# Side-chain changes in a minibinder against phosphoadenosine phosphosulfate reductase

The site on phosphoadenosine phosphosulfate reductase posed a problem of mixed chemistry. Its largely helical surface placed aliphatic and aromatic side chains beside charged ones, so a binder had to cover nonpolar patches without stranding charges away from water. No experiments were used: all structures and binding effects were computational predictions.

Target sequence: MNVKEIVERHQRIALQFSGGKDSLALLYQMRPYWDRLTVYWLDTGDSFPETHELVEQLEQIVPHFERIEGRQPDVILAYGIPADIVPANATPIGIAAKGSGALIQDRYSCCMRSLMLPMHERMKADGITLVIRGQKASDRMRAPIKSGHVEDGIEYLFPLEGWDDSRVFAFLHEQGIALPRYYEVMRTSPDCMTCSAYWEDGRAAYLKRYHPEAYEEYQRRLNTISDATAEAITHFNMEIGG

Starting minibinder, 73 residues: HKTLKELSFIEFWIQFLELEAALLEFAKEYKKLKPGEKRKAEKKFIKKVRKNFPALVDDITPEYEEDFFDWLN

Predicted starting complex, target first:
């Protein structure tokens, strides 16, 4: 892959920055090209304060930096809290049909509505023809495309696609680049602070200690999902034994 | 129009989420309708969905359409 040749054939180039370890490694890996690209950060509306602090620092040193105002709070009001387990009756359609219950959506739909589609809309609005992202082939949650993919007038480049997590951390350490505090405890770097689709990742402990109001909201969301799921799974289990 | 297999990842998600939003909006308004108004609303909605989301609904049968409306009642 010849990054220089790819960059040189485009006028409007975006680097999509999330604030996580992969996007931070991506940003510094692409340092020779900072004058030719614009860094875009989508502020979800539920981003960590630590991520805001990191972005403020990066805005001082990156020549072309843009913020996108995300819509996660509005998405959650309209379509529900994100979860890995979604009983059919808790979905938007299920609630509309049955008239009651907690509103829950799958995490993929929530991320698409709140993060991915607003970013894509901005790329089209700004005339971007090259999108650079920190996606790795080893990631479980990745777009099913490779570097060089062209779609709808946009070419995609994934400079880290051959990397694993250990290489990302080694690169950041070698460069002397500090990670946000939440990496001391959390094993994931989700964009939204109170995301209820992630758990067993250190989030509860981190939020309880450093962001107690966010912790209360996170717990409320987890309890909502637990309650909705428990009813459904009880009935499902009766059929198994039946 | 494109078939389902011809849609890109982003195109699919845009259409899927827009269809879901349209279904939700329709379901909310449909429950408010008087019984005599429902059949006209059903036909109008199906026509709109087939026009706006052909790749996603091209294979939907009339039996599925009836089941969906029955489920909303």
């Amino acid at each position: 892959m010849n990054v220089k040749e790819i960059v040189e054939r485009h006028q409007r180039i975006a680097l999509q920055f999330s604030g996580g370890k992969d996007s931070l490694a991506l940003l510094y890996q692409m340092r020779p090209y900072w004058d030719r690209l614009t860094v875009y950060w989508l502020d979800t509306g539920d981003s960590f304060p630590e991520t805001h602090e990191l972005v403020e620092q990066l805005e001082q040193i990156v020549p072309h930096f843009e913020r996108i105002e995300g819509r996660q709070p509005d998405v959650i009001l309209a379509y529900g809290i994100p979860a890995d387990i979604v009983p059919a009756n808790a979905t938007p359609i299920g609630i509309a049909a049955k008239g009651s219950g907690a509103l829950i959506q799958d995490r993929y739909s929530c991320c698409m509505r709140s993060l991915m589609l607003p970013m894509h809309e901005r790329m089209k609005a700004d005339g971007i023809t090259l999108v650079i992202r920190g996606q790795k082939a080893s990631d479980r949650m990745r777009a099913p495309i490779k570097s060089g993919h062209v779609e709808d007038g946009i070419e995609y480049l994934f400079p880290l696609e051959g990397w694993d997590d250990s290489r990302v951390f080694a690169f950041l350490h070698e460069q002397g680049i500090a990670l946000p505090r939440y990496y001391e405890v959390m094993r994931t770097s989700p964009d939204c602070m109170t995301c209820s689709a992630y758990w067993e990742d250190g989030r509860a402990a981190y939020l309880k200690r450093y962001h107690p109001e966010a912790y209360e909201e996170y717990q409320r969301r987890l309890n909502t999902i637990s309650d909705a799921t428990a009813e459904a799974i009880t009935h499902f289990n009766m059929e198994i034994g039946g | 129009h494109k078939t389902l297999k011809e849609l890109s990842f982003i195109e699919f998600w845009i259409q899927f989420l827009e269809l879901e939003a349209a279904l939700l909006e329709f379901a909310k308004e449909y429950k408010k309708l008087k019984p005599g108004e429902k059949r006209k609303a059903e036909k109008k909605f199906i026509k709109k969905v087939r026009k706006n989301f052909p790749a996603l609904v091209d294979d939907i049968t009339p039996e599925y359409e009836e089941d969906f409306f029955d489920w909303l009642n």

Each mutant was made from, and compared with, the best design so far, called the working design.

## Helix 3 and the early turns of helix 1

W71D replaced a tryptophan in binder helix 3 that lay against target Ile93, Gly94 and Ala97. With this change applied, predicted binding stayed about flat. The aspartate only grazed Ala97, and binder Lys31 lost its hydrogen bond to that residue's backbone. The ring's packing apparently added little net benefit here, but Trp71 was retained.

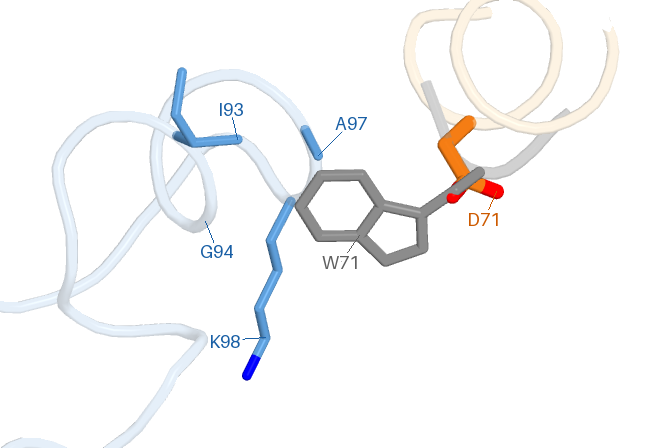
W71D is shown with the old side chain in gray, the new one in orange, and target Ile93, Gly94, Ala97 and Lys98 in blue. Throughout, dashed lines are the polar contacts of just the one model drawn; the discussion ignores those that don't recur across predictions.

E11F changed a helix 1 glutamate that had no consistent target contact. It likely made the binder looser than the working design, according to the prediction. No reliable bound arrangement emerged, so contacts could not explain the loss.

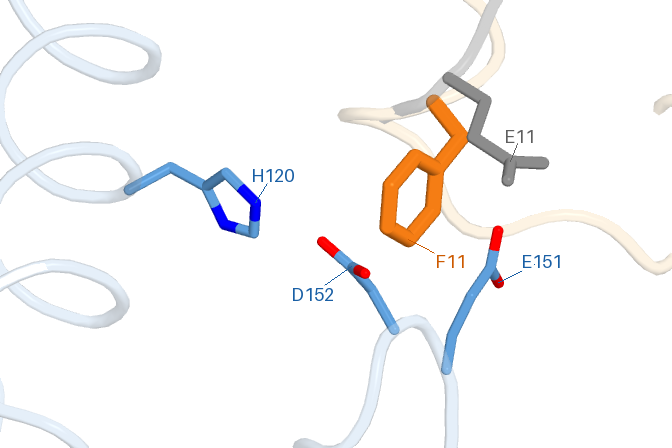
E11F is shown with target His120, Glu151 and Asp152.

## The face of helix 1

E20K reversed the charge of binder Glu20, which formed a salt bridge with target Arg113. The mutant showed a large loss of predicted affinity. Its placement on the target was uncertain, but lysine plausibly turned an attraction to the arginine into repulsion.

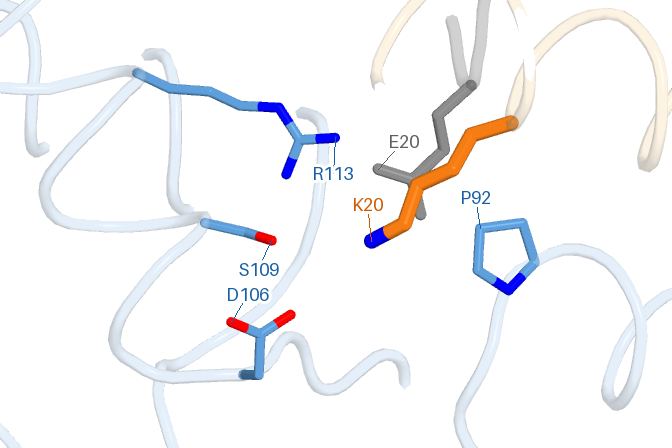
E20K is shown with target Pro92, Asp106, Ser109 and Arg113.

F9N and I14V together altered binder Phe9, which brushed target Glu151, and binder Ile14, which rested on target Leu117. The pair was expected to weaken binding. The complex could not be modelled with confidence. Loss of nonpolar surface may have mattered, though neither change was tested alone.

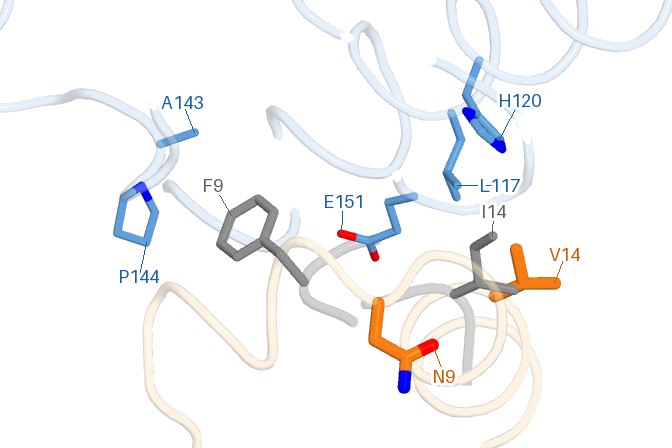
F9N and I14V are shown with target Leu117, His120, Ala143, Pro144 and Glu151.

A21D put a carboxylate on helix 1 where alanine had scarcely reached target Tyr79. With it, predicted binding rose sharply, and the mutant became the working design. Binder Asp21 formed a hydrogen bond to Tyr79 and a salt bridge with target Arg113, while the backbone of binder Leu17 gained a hydrogen bond to the same arginine. This polar network probably outweighed the contacts lost at target Ala96 and Ala97, as well as a new like-charge approach between binder Glu20 and target Asp106.

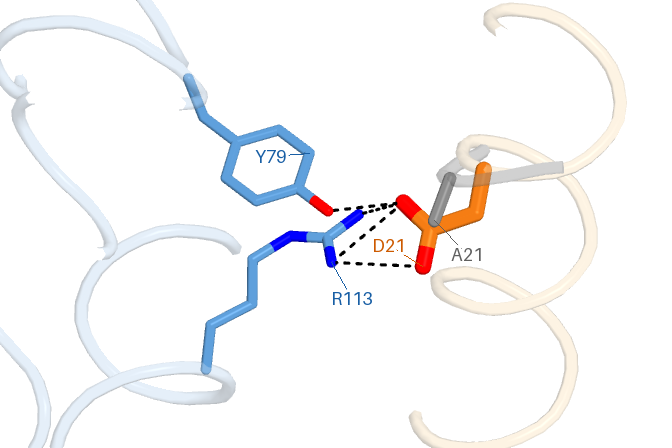
A21D is shown with target Tyr79 and Arg113.

## Helix 1 beside target Pro92 and Ile93

L23F enlarged binder Leu23, which sat against target Ile93. The model indicated a likely looser binder than the working design. Phenylalanine made only marginal contact with Ile93, suggesting that its extra bulk was hard to accommodate usefully.

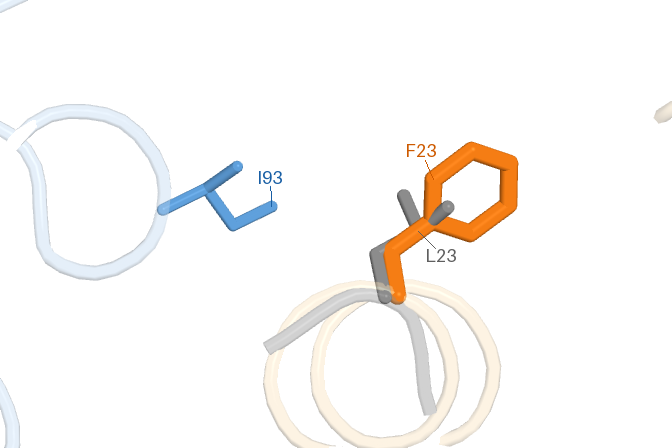
L23F is shown with target Ile93.

I14R and L24I were introduced together. Binder Ile14 had contacted target Leu117, and binder Leu24 had contacted target Pro92 and Ile93. The double mutant gave a gain in predicted affinity, and both changes were carried forward. Arg14 only skimmed target Leu117 and His120, whereas Ile24 reached target Tyr79 as well as Pro92 and Ile93. Binder Ile10 gained packing on Leu117, binder Ala27 settled against target Ala96 and Ala97, and binder Glu20 no longer lay close to target Asp106. Helix 1 may have seated better, but the credit could not be assigned to either change.

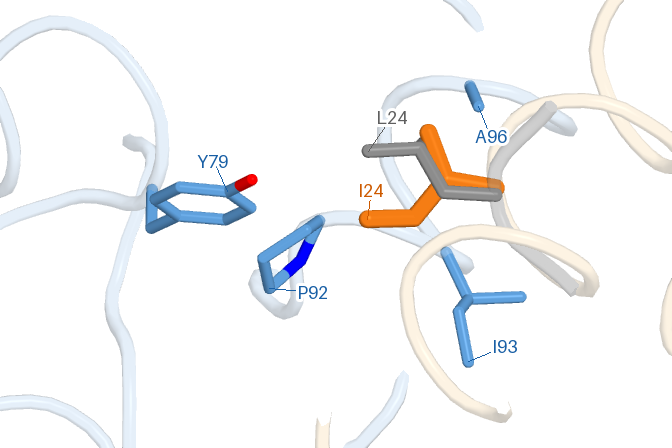
L24I is shown with target Tyr79, Pro92, Ile93 and Ala96.

I24Y replaced the binder isoleucine nestled among target Tyr79, Pro92 and Ile93. It was expected to weaken binding greatly. Tyrosine kept Pro92 and reached target Ala96 but gave up the other two partners, and binder Ala27 lost its packing. The longer, rigid side chain probably held this part of the helix away from the surface.

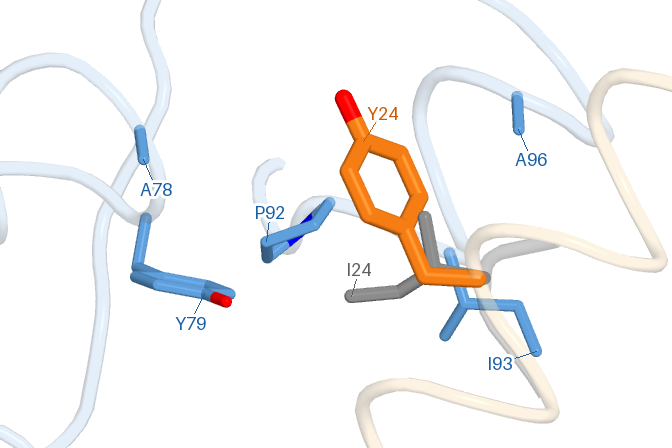
I24Y is shown with target Ala78, Tyr79, Pro92, Ile93 and Ala96.

L23G removed the binder side chain that leaned on target Ile93. When it was applied, computed binding went up, and Gly23 entered the working design. Glycine hardly touched Ile93, and no new contacts accounted for the gain. Since glycine usually destabilizes helices, relief of crowding was only a tentative explanation.

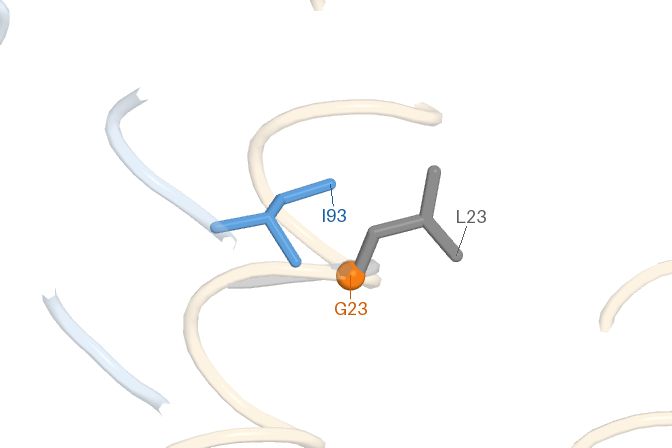
L23G is shown with target Ile93.

G23F placed an aromatic ring where that glycine made faint contact with target Ile93. In the prediction, it likely made the binder far looser. Phenylalanine did pack against Ile93 this time, but binder Trp13 lost contact with target Ser109, and binder Trp71 lost a hydrogen bond to target Asn89. Across glycine, leucine and phenylalanine, greater size seemed to cost more in overall fit than it returned locally.

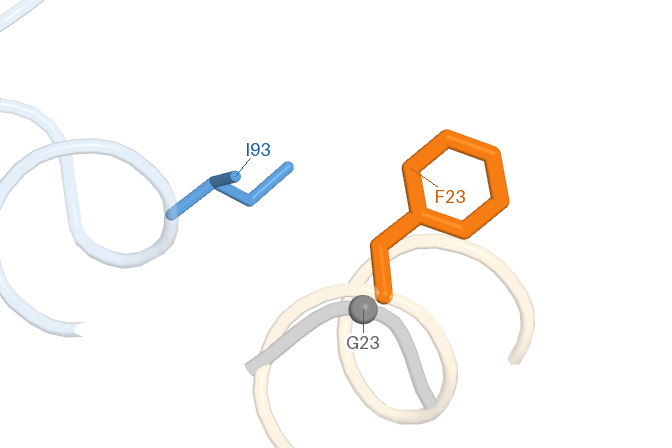
G23F is shown with target Ile93.

I24W substituted the largest side chain for binder Ile24, which touched target Tyr79, Pro92 and Ile93. The result was a large predicted affinity loss. Tryptophan lay against target Ala78, Tyr79 and Pro92 and hydrogen-bonded to the Pro92 backbone, but it left Ile93. Farther away, binder Ser8, Ile10 and Trp13 each lost an interaction. Like tyrosine, the ring probably displaced the helix despite making contacts of its own.

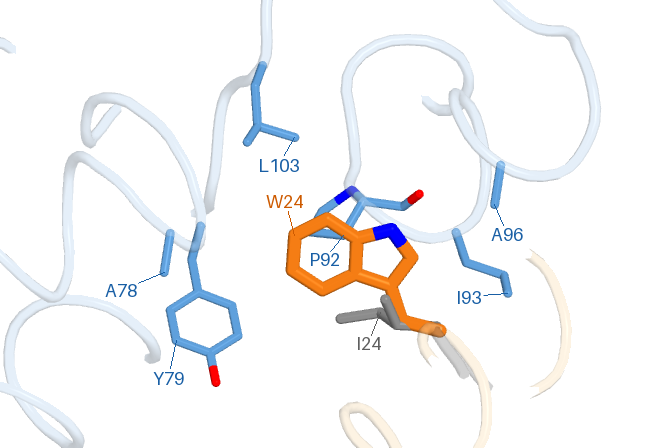
I24W is shown with target Ala78, Tyr79, Pro92, Ile93, Ala96 and Leu103.

## Along the target helix from Tyr108 to His120

I10H put a polar ring in place of binder Ile10, which packed against target Leu117 and His120. It was expected to leave binding about as it was, and Ile10 stayed. Histidine kept both partners and added side-chain and backbone hydrogen bonds to target Glu151, while binder Trp13 lost contact with target Ser109. The new bonds may only have repaid that loss and the cost of shedding water.

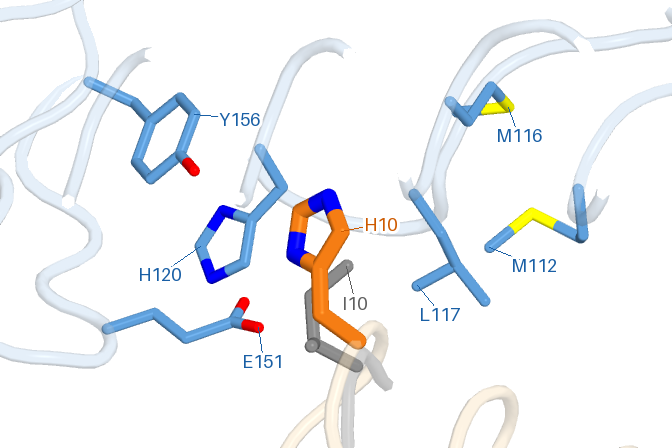
I10H is shown with target Met112, Met116, Leu117, His120, Glu151 and Tyr156.

E20L removed the binder carboxylate paired with target Arg113 at position 20. With this change, modelled binding went down. Leucine found target Ile93, but the salt bridge disappeared, along with the backbone hydrogen bond from binder Leu17 to Arg113. Together with E20K, this suggested that the position needed a negative charge, even with binder Asp21 next door.

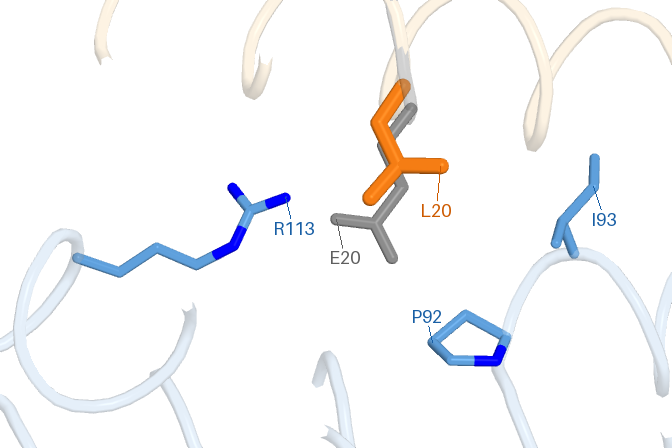
E20L is shown with target Pro92, Ile93 and Arg113.

W13L and D21V jointly replaced binder Trp13, which covered target Tyr108, Ser109 and Met112, and binder Asp21, which linked target Tyr79 and Arg113. This mutant lost a great deal of predicted affinity. Leu13 contacted target Met112 and Met116, while Val21 barely reached Tyr79 and made neither polar bond. The earlier A21D result implicated the missing aspartate, but the share due to tryptophan remained unknown.

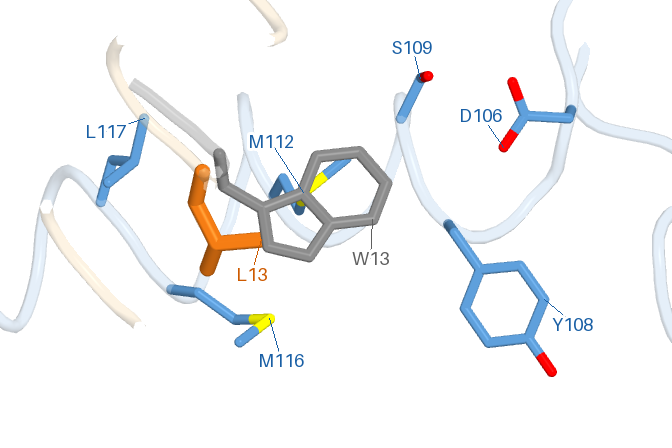
W13L is shown with target Asp106, Tyr108, Ser109, Met112, Met116 and Leu117.

## Helix 3 beside target Ala97

L72F enlarged a helix 3 leucine that rested on target Ala97. The computation pointed to a likely looser binder than the working design. Phenylalanine contacted both target Ile93 and Ala97, but neighboring binder Trp71 exchanged its packing on target Ala88 and its hydrogen bond to target Asn89 for contact with Ala97. The added ring may have pushed the tryptophan into a poorer position.

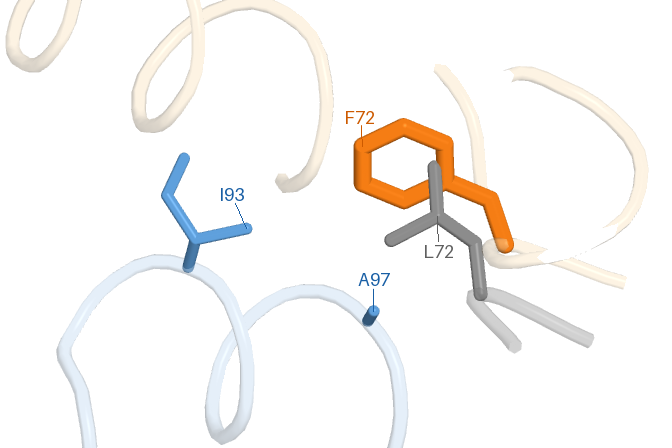
L72F is shown with target Ile93 and Ala97.

## The assembled interface

The best design carried I14R, A21D, L23G and L24I. It was predicted to bind far better than the start, with a confidently modelled interface.

Final sequence: HKTLKELSFIEFWRQFLELEDAGIEFAKEYKKLKPGEKRKAEKKFIKKVRKNFPALVDDITPEYEEDFFDWLN

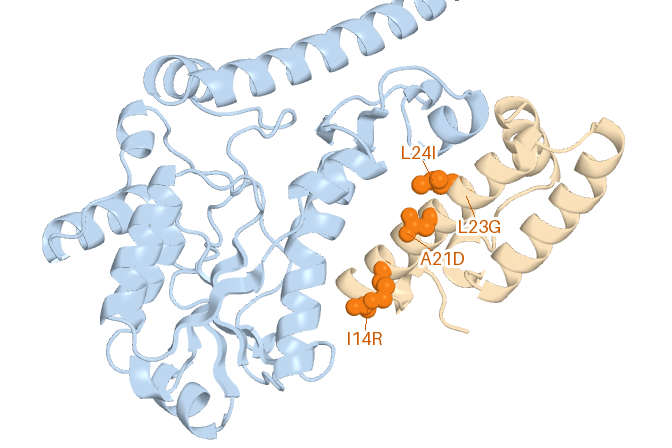
The whole final complex is shown with the target in pale blue, the binder in pale orange, and side chains that differ from the start as orange spheres.

The predictions favored acidic side chains at binder positions 20 and 21, both paired with target Arg113 and with Asp21 also bonded to target Tyr79. Beside them, they favored a compact, branched aliphatic residue at position 24, against target Tyr79, Pro92 and Ile93, and minimal bulk at position 23. Binder Phe9, Ile10, Trp13 and Leu17 supplied nonpolar cover along the target helix, although their separate contributions were unresolved and histidine was tolerated at position 10. On helix 3, leucine was preferred to phenylalanine at position 72, while Trp71 appeared replaceable in the starting design.

The predictions argued against lysine or leucine at position 20, against the paired changes F9N with I14V and W13L with D21V, and against the aromatic rings tried at positions 11, 23, 24 and 72. Preserving the fit of the whole helix appeared to matter more than adding contacts at any one position.